# Mutating an antibody Fv against the RelE toxin

The binder covered a patch of RelE, an mRNA-degrading endonuclease from Stackebrandtia albiflava, where strands meet a short helical stretch and arginines lie among smaller and hydrophobic side chains.

Target sequence: MVRFAVRFTGSAARTRDDLPGPARRALDDLVERLASDPFLGGAPAEAAAEHSATFGRGGVLEYAVHTRLTTVSVIRIVYMG

Starting Fv: VH: EVQLQESGAELMKPGASVKISCKATGYIFTLYIIEWIKQRPGHSLEWIGEINLAKNRIYYNEKVKGKVTFTADASSNTAYMQLSSLTSEDSAVYYCARYSVDDTYWGQGTTLTVSS VL: DIELTQSPATLSVTPGDSVSLSCRASQSVLDFLHWYQQKSHESPRLLIKYASELDSGIPSRFSGSGSGTDFTLSINSVETEDFGVYFCQQNIEVPVTFGGGTKLDIK

Computed backbone of the complex, before any changes:
């Protein structure tokens, strides 16, 4: 069992920190899911592939999976709350 | 405290083989990546490759394919790098390093001198 | 292979000066760009991880910025213990690569 580190890039970290409480909690739940399974039950993809997932009401997370480094990089958060 | 202790300096003749050791303490050895890095005098750092003990995966720099072999012994918490068919181009300091997302720790380096 | 180009090759400064060191990647490395300091006869020391995150125990006069292909290491008010060689490193893909280094010398 391998647990992935989930890292937020600079602008994504700022967006995360500015989220309202309910949206932030929904994001935290998605982050835990990504740490356990960065493919969210789908087939593994190459590290260069772009991934997205939704959270809460109107949140979208864009991320990359770096399997060699056991790391997920969150590139962008879009929230239209 | 994480520590990587490398084996002592080596003086070798061309054509020989050498095995450099990297003994790890202070963490669970089999859960991390060990990197190997070469530095010739006056030159930058050159990545030789890595062994991922958790995934049983090895990557070699293409430039050293056929020259280098990585192994590890979990019972002694020691990683090894073997260099074969030594030439003067192999004279360098060789570092092991433990990679993680949070931290990277380096051994003290092993100086290898290959002289005829 | 991802090539990292560091500039300048050498900086000569007086203690107290502020400096910036450049590292440019031949393709995007996201923020998987790390900075090391190496003093004579020592192992490299991690200063900045992931472009801008200060490693534990590193003085706050060091800072990093950039993402993608253009990265900067800044030292505010250089101290005498800061002289040495600085390397950038990308590890987003194999082979892991290092820049050629910037030597920080006393003027």
């Amino acid at each position: 069992m391998v647990r992935f580190a989930v890292r937020f890039t600079g602008s994504a970290a700022r967006t995360r920190d500015d989220l309202p409480g309910p949206a932030r909690r929904a994001l935290d739940d998605l982050v835990e899911r990504l740490a356990s399974d960065p493919f969210l039950g789908g087939a593994p993809a190459e590290a260069a592939a772009e991934h997205s997932a939704t959270f809460g009401r109107g949140g979208v997370l864009e991320y990359a999976v770096h399997t060699r480094l056991t790391t997920v990089s969150v590139i962008r958060i879009v929230y239209m709350g | 405290e994480v520590q990587l202790q490398e084996s002592g300096a080596e003086l070798m003749k061309p054509g020989a083989s050498v095995k450099i050791s990297c003994k790890a303490t202070g963490y669970i050895f089999t859960l991390y990546i060990i990197e190997w890095i070469k530095q010739r005098p006056g030159h930058s750092l050159e990545w030789i490759g890595e062994i991922n003990l958790a995934k049983n995966r090895i990557y070699y720099n293409e430039k050293v394919k056929g020259k280098v072999t990585f192994t590890a012994d979990a019972s002694s918490n020691t990683a090894y790098m073997q260099l074969s068919s030594l030439t003067s181009e192999d004279s360098a300091v060789y570092y092991c390093a433990r990679y993680s997302v949070d931290d990277t720790y380096w051994g003290q380096g092993t100086t290898l001198t290959v002289s005829s | 292979d991802i090539e990292l180009t560091q500039s300048p090759a050498t900086l000569s400064v007086t203690p107290g000066d502020s400096v910036s060191l450049s590292c440019r990647a031949s393709q995007s490395v996201l923020d998987f760009l790390h900075w090391y300091q190496q003093k004579s006869h020592e192992s490299p020391r991690l200063l900045i991880k992931y472009a801008s995150e200060l490693d534990s125990g590193i003085p706050s006069r060091f800072s990093g910025s950039g993402s993608g292909t253009d990265f900067t290491l800044s030292i505010n008010s250089v101290e005498t213990e800061d002289f040495g060689v600085y390397f950038c490193q990308q590890n987003i893909e194999v082979p892991v690569t290092f820049g050629g280094g910037t030597k920080l010398d006393i003027k």

Residues are numbered sequentially along each chain, not by an antibody scheme. All structures and binding effects were predicted in silico, not measured. Each design was made from, and compared with, the best one so far, called the reference.

1. Light-chain Phe32Asp replaced a CDR-L1 ring that lay against target His66 and Leu69. Computed binding went down sharply, and no reliable pose emerged. A small, charged side chain probably could not supply the nonpolar surface that covered these residues.

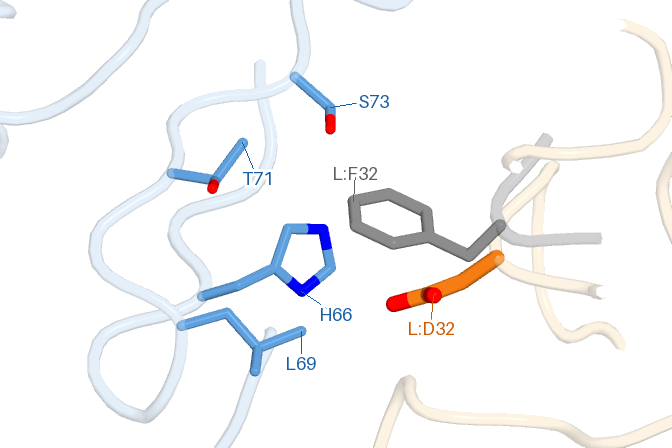
Light-chain Phe32Asp near target His66, Leu69, Thr71 and Ser73, with the old side chain gray, the new one orange and the target blue. Each close-up shows one of several predicted models, with close polar atoms joined by dashes; only those that persist from model to model count as bonds in the text.

2. In CDR-L2, light-chain Tyr50 rested against target Arg7 and was changed by Tyr50Arg. This design was a poorer predicted binder. The new arginine still touched Arg7, but it brought two positive charges together, which likely repelled each other.

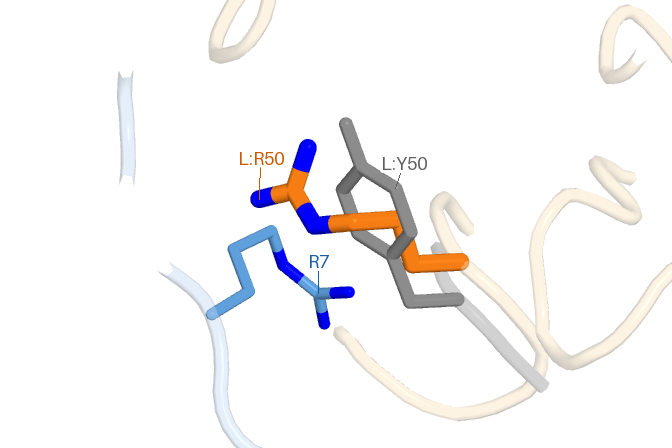
Light-chain Tyr50Arg beside target Arg7.

3. Heavy-chain Lys55Gln was paired with light-chain Val96His. The lysine had hydrogen-bonded to the backbone of target Thr67, while the valine grazed target Arg68. The pair was predicted to be deleterious. Gln55 kept the backbone bond and His96 formed one to Arg68, so the contacts did not explain the decline.

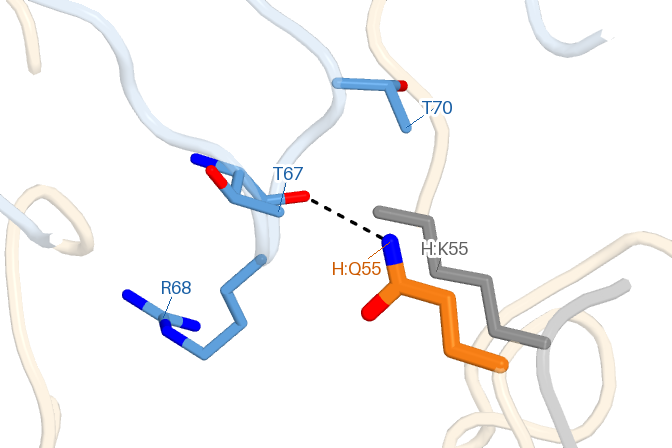
Heavy-chain Lys55Gln with target Thr67, Arg68 and Thr70.

4. Light-chain Tyr50Trp enlarged the ring lying against target Arg7. The mutation was predicted to be neutral and was not kept. Tryptophan maintained the contact, and heavy-chain Lys55 additionally met target Val2. Either aromatic face could plausibly accommodate the arginine.

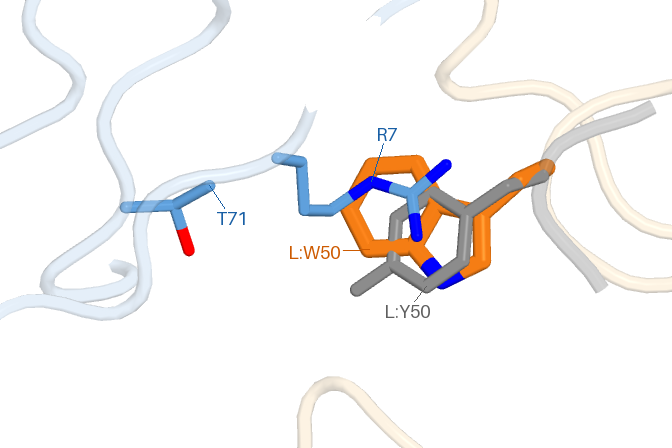
Light-chain Tyr50Trp with target Arg7 and Thr71.

5. Heavy-chain Val101Phe altered a CDR-H3 contact with target Ala5, and light-chain Asp31Ser removed a salt-bridge partner of target Arg7. The result was a far poorer predicted binder, with no dependable pose. Crowding by the ring, loss of the charge pair, or both could have been responsible.

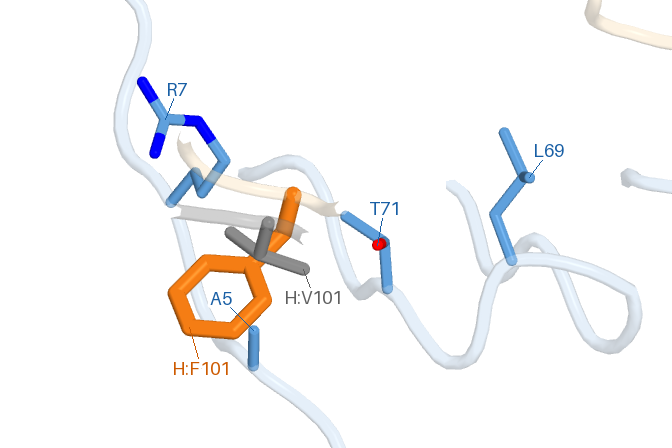
Heavy-chain Val101Phe among target Ala5, Arg7, Leu69 and Thr71.

6. Heavy-chain Glu50, in CDR-H2, formed a salt bridge with target Arg68 before the mutation Glu50Gln. Computed binding fell steeply, and the Fv could not be placed with confidence. Glutamine has nearly the shape of glutamate, so the missing negative charge was the likely cause.

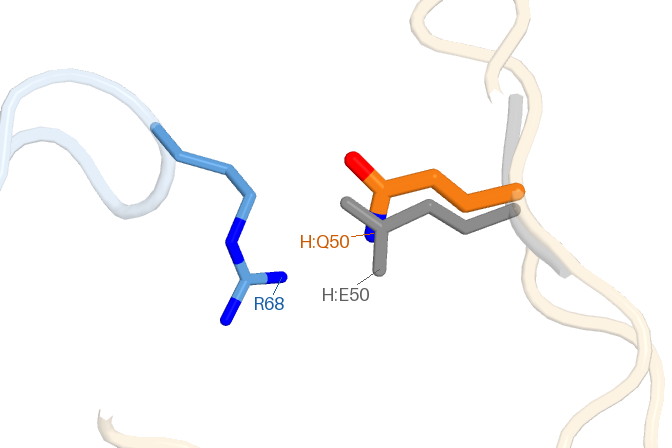
Heavy-chain Glu50Gln, overlaid on the reference pose, with target Arg68.

7. Light-chain Tyr50Glu exchanged the ring on target Arg7 for an acid. It was predicted to be strongly deleterious. Glutamate touched Arg7 without forming a salt bridge. Light-chain Asp31 and Glu53 already paired with that arginine in the reference, so more negative charge may have been a poor substitute for aromatic packing.

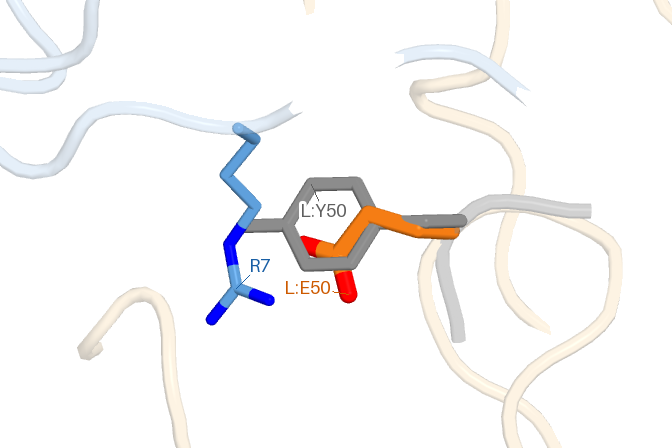
Light-chain Tyr50Glu next to target Arg7.

8. Heavy-chain Tyr99Asn and light-chain Asp31Asn were made together, at residues that had packed against target Leu69 and paired with target Arg7, respectively. Computed binding dropped greatly, leaving no credible pose. The design gave up both a ring and a charge, and their effects could not be separated.

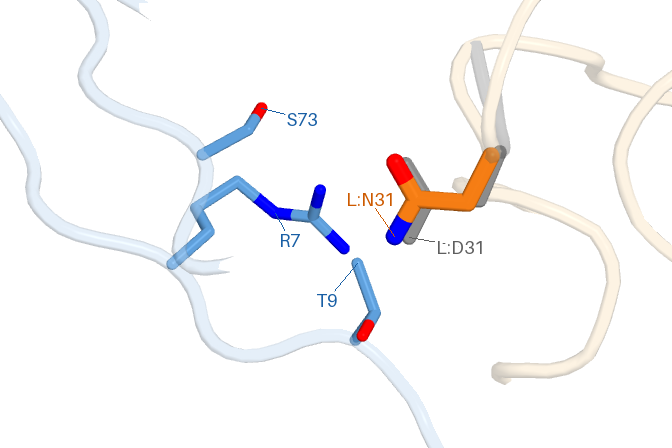
Light-chain Asp31Asn, superimposed on the reference pose, with target Arg7, Thr9 and Ser73.

9. With light-chain Tyr50Asp, a shorter acid took the place of the ring against target Arg7. This was a much poorer predicted binder, and its pose was uncertain. Arginine, glutamate and aspartate had all fared worse than tyrosine or tryptophan, suggesting that the position needed an aromatic surface.

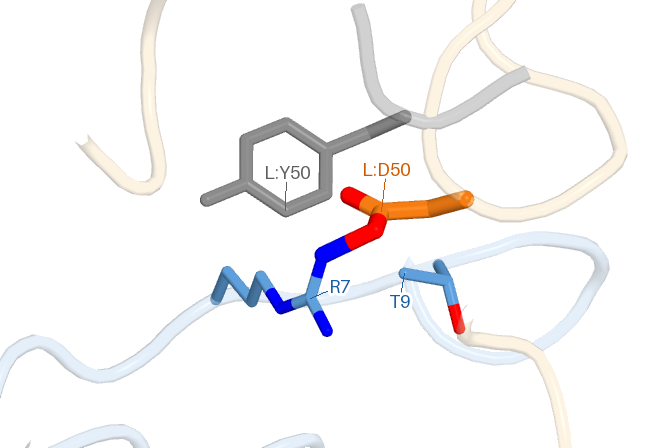
Light-chain Tyr50Asp near target Arg7 and Thr9.

10. Heavy-chain Tyr99Ser shortened the residue covering target Leu69, while light-chain Asn91Glu changed one with a backbone hydrogen bond to target Arg68. Together they were predicted to be highly deleterious, and no convincing pose was found. Uncovering the leucine or introducing the charge might each have contributed.

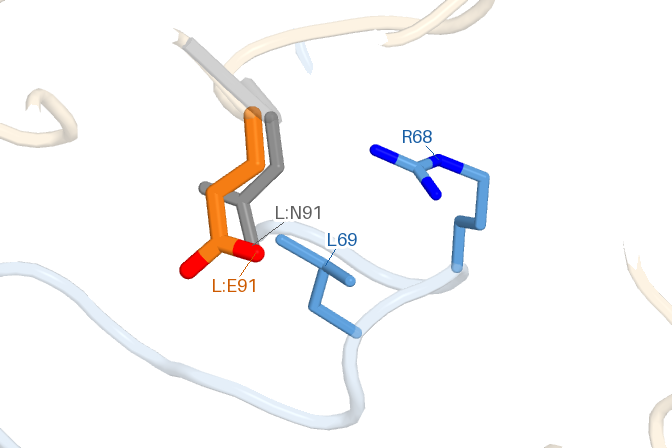
Light-chain Asn91Glu, laid onto the reference pose, with target Arg68 and Leu69.

11. Light-chain Ser52Glu changed a CDR-L2 residue that had no consistent contact with the target. Computed binding went up, and this design became the reference. Glu52 only brushed target Gly10, which hardly explained the gain. Longer-range attraction to the arginine-bearing surface was one possibility.

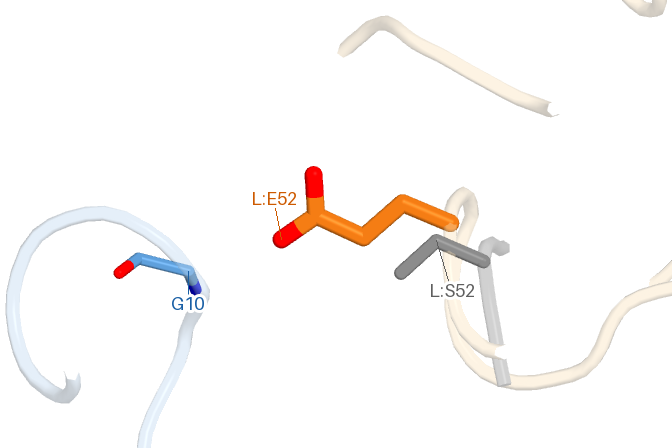
Light-chain Ser52Glu near target Gly10.

12. Light-chain Asn91Asp put a charge on the CDR-L3 residue with the backbone bond to target Arg68. A far poorer predicted binder resulted. That bond survived and light-chain Phe32 gained contact with target Ser73, so the contacts offered no explanation. The carboxylate may have been costly to bury.

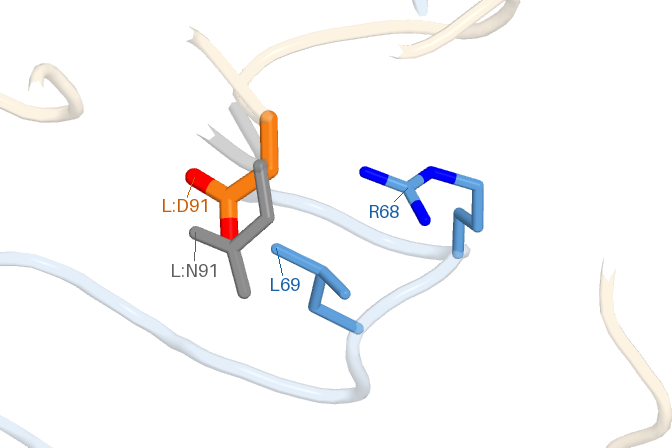
Light-chain Asn91Asp with target Arg68 and Leu69.

13. Light-chain Glu52Asn and Ile92Tyr changed residues that had skimmed target Gly10 and packed against target His66, respectively. Computed binding went down by a wide margin. Tyr92 touched target Ala48 and His66 and made a backbone hydrogen bond with the latter. Asn52 had no steady contact, and heavy-chain Lys55 lost a hydrogen bond to target Thr70. Either the lost charge or the added bulk could have mattered.

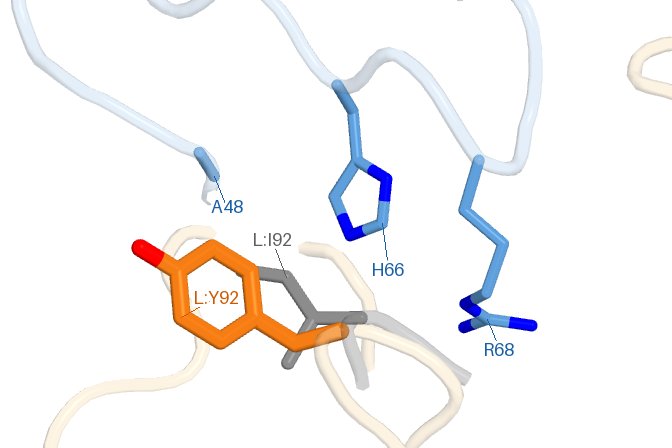
Light-chain Ile92Tyr with target Ala48, His66 and Arg68.

14. Heavy-chain Asp102Glu lengthened a CDR-H3 acid that made no lasting target contact. Computed binding was essentially unchanged, and the reference stayed. Glutamate also found no partner, which probably explained the tolerance, although neighboring heavy-chain Val101 now met target Thr71.

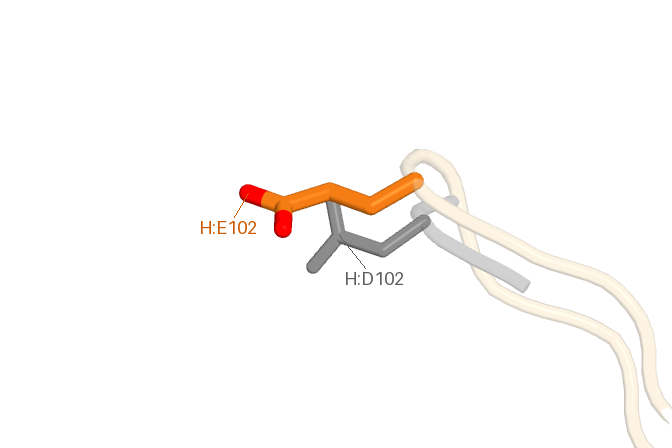
Heavy-chain Asp102Glu, with no target residue close enough to be drawn.

15. Heavy-chain Tyr59Phe removed the hydroxyl from a CDR-H2 ring lying against target Arg68. This was predicted to be neutral and was not carried forward. Phenylalanine preserved the contact, implying that the hydroxyl contributed little.

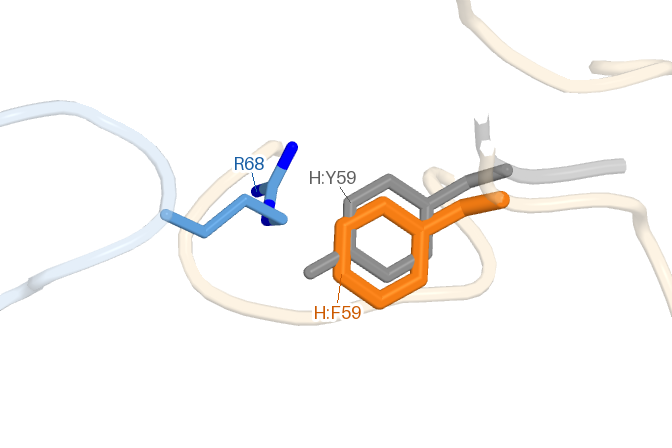
Heavy-chain Tyr59Phe beside target Arg68.

16. Heavy-chain Lys55Asn shortened a side chain that, in this reference, hydrogen-bonded to target Thr70 and the backbone of target Thr67. The design was about as good a predicted binder, and the reference stood. Asparagine held neither bond, so they seemed to have been worth little, perhaps because water could replace them.

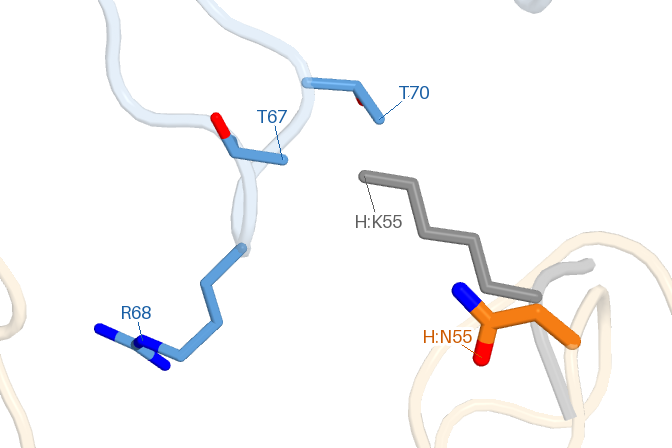
Heavy-chain Lys55Asn with target Thr67, Arg68 and Thr70.

17. Heavy-chain Lys55Leu made the same hydrogen-bonding position hydrophobic. The mutation was predicted to be beneficial and joined light-chain Glu52 in the reference. Leucine nestled against target Val2, Thr67 and Thr70. Heavy-chain Ile33 and Val101 gained contacts with target Leu69 and Thr71, respectively, and heavy-chain Asn52 bonded to the backbone of target Arg68, while light-chain Ile92 loosened from target His66. Valine and threonine methyl groups apparently suited a nonpolar partner better than lysine or asparagine.

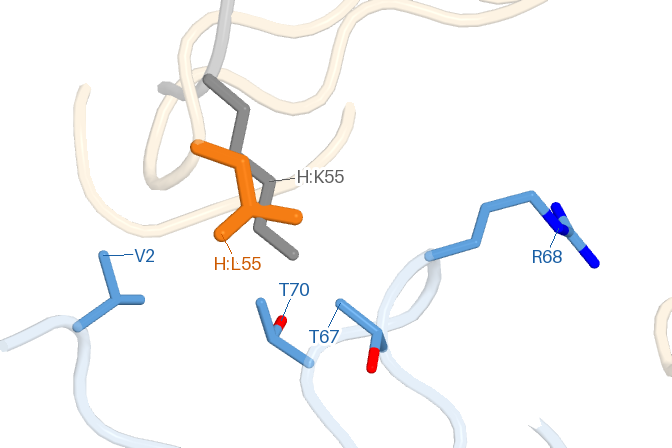
Heavy-chain Lys55Leu among target Val2, Thr67, Arg68 and Thr70.

18. Light-chain Tyr50Trp was combined with light-chain Ile92Leu. The tyrosine had lain against target Arg7, and the isoleucine by now only grazed target His66 and Arg68. Computed binding rose, and both mutations were kept. The new residues made much the same contacts, leaving the gain unexplained. Tyr50Trp had been neutral on an earlier reference, but Ile92Leu was never tried alone, so neither could be given the credit.

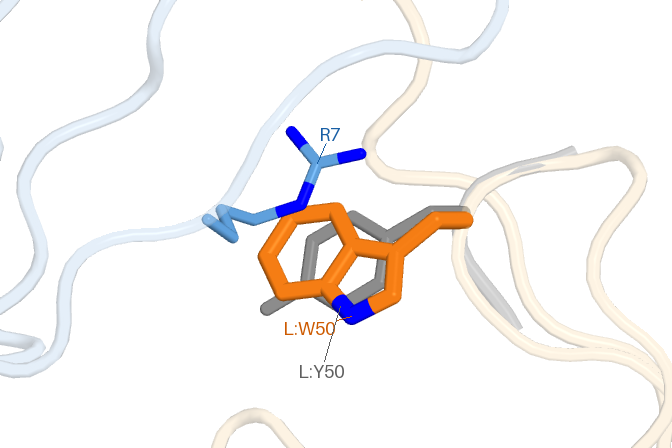
Light-chain Tyr50Trp against target Arg7.

The best design overall carried heavy-chain Lys55Leu and light-chain Tyr50Trp, Ser52Glu and Ile92Leu, and was a far better predicted binder than the starting Fv. In its confidently modelled interface, light-chain Glu52 formed a salt bridge with target Arg14.

Final Fv: VH: EVQLQESGAELMKPGASVKISCKATGYIFTLYIIEWIKQRPGHSLEWIGEINLALNRIYYNEKVKGKVTFTADASSNTAYMQLSSLTSEDSAVYYCARYSVDDTYWGQGTTLTVSS VL: DIELTQSPATLSVTPGDSVSLSCRASQSVLDFLHWYQQKSHESPRLLIKWAEELDSGIPSRFSGSGSGTDFTLSINSVETEDFGVYFCQQNLEVPVTFGGGTKLDIK

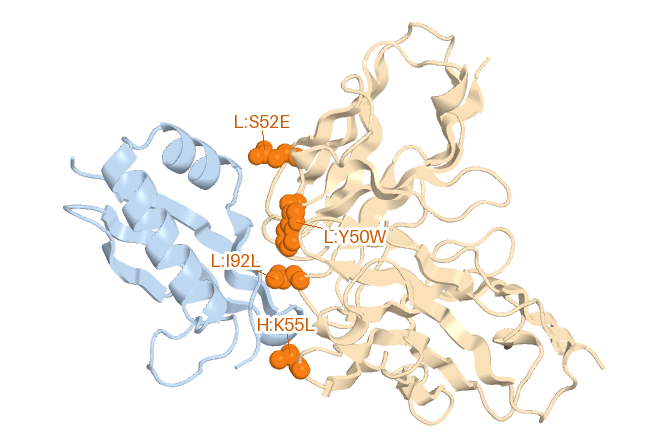
The final complex, with the target pale blue, the binder pale orange and the mutated side chains as orange spheres.

The predictions favored surrounding the target's arginines with both acids and rings. Target Arg68 was held by the negative charge of heavy-chain Glu50 and an aromatic at heavy-chain 59, with or without a hydroxyl. Target Arg7 took an aromatic at light-chain 50 alongside light-chain Asp31 and Glu53, and glutamate at light-chain 52 reached target Arg14. Nonpolar packing supplied much of the rest: light-chain Phe32 on target His66 and Leu69, and heavy-chain Leu55 on target Val2, Thr67 and Thr70. Heavy-chain Tyr99 and Val101 and light-chain Asp31 also seemed worth preserving, though they were mutated only in pairs.

The predictions disfavored neutralizing heavy-chain Glu50, placing either charge at light-chain 50, and putting an acid at light-chain 32 or 91. Even against this positively charged patch, an added acid was favored only at the rim, where it displaced no existing contact.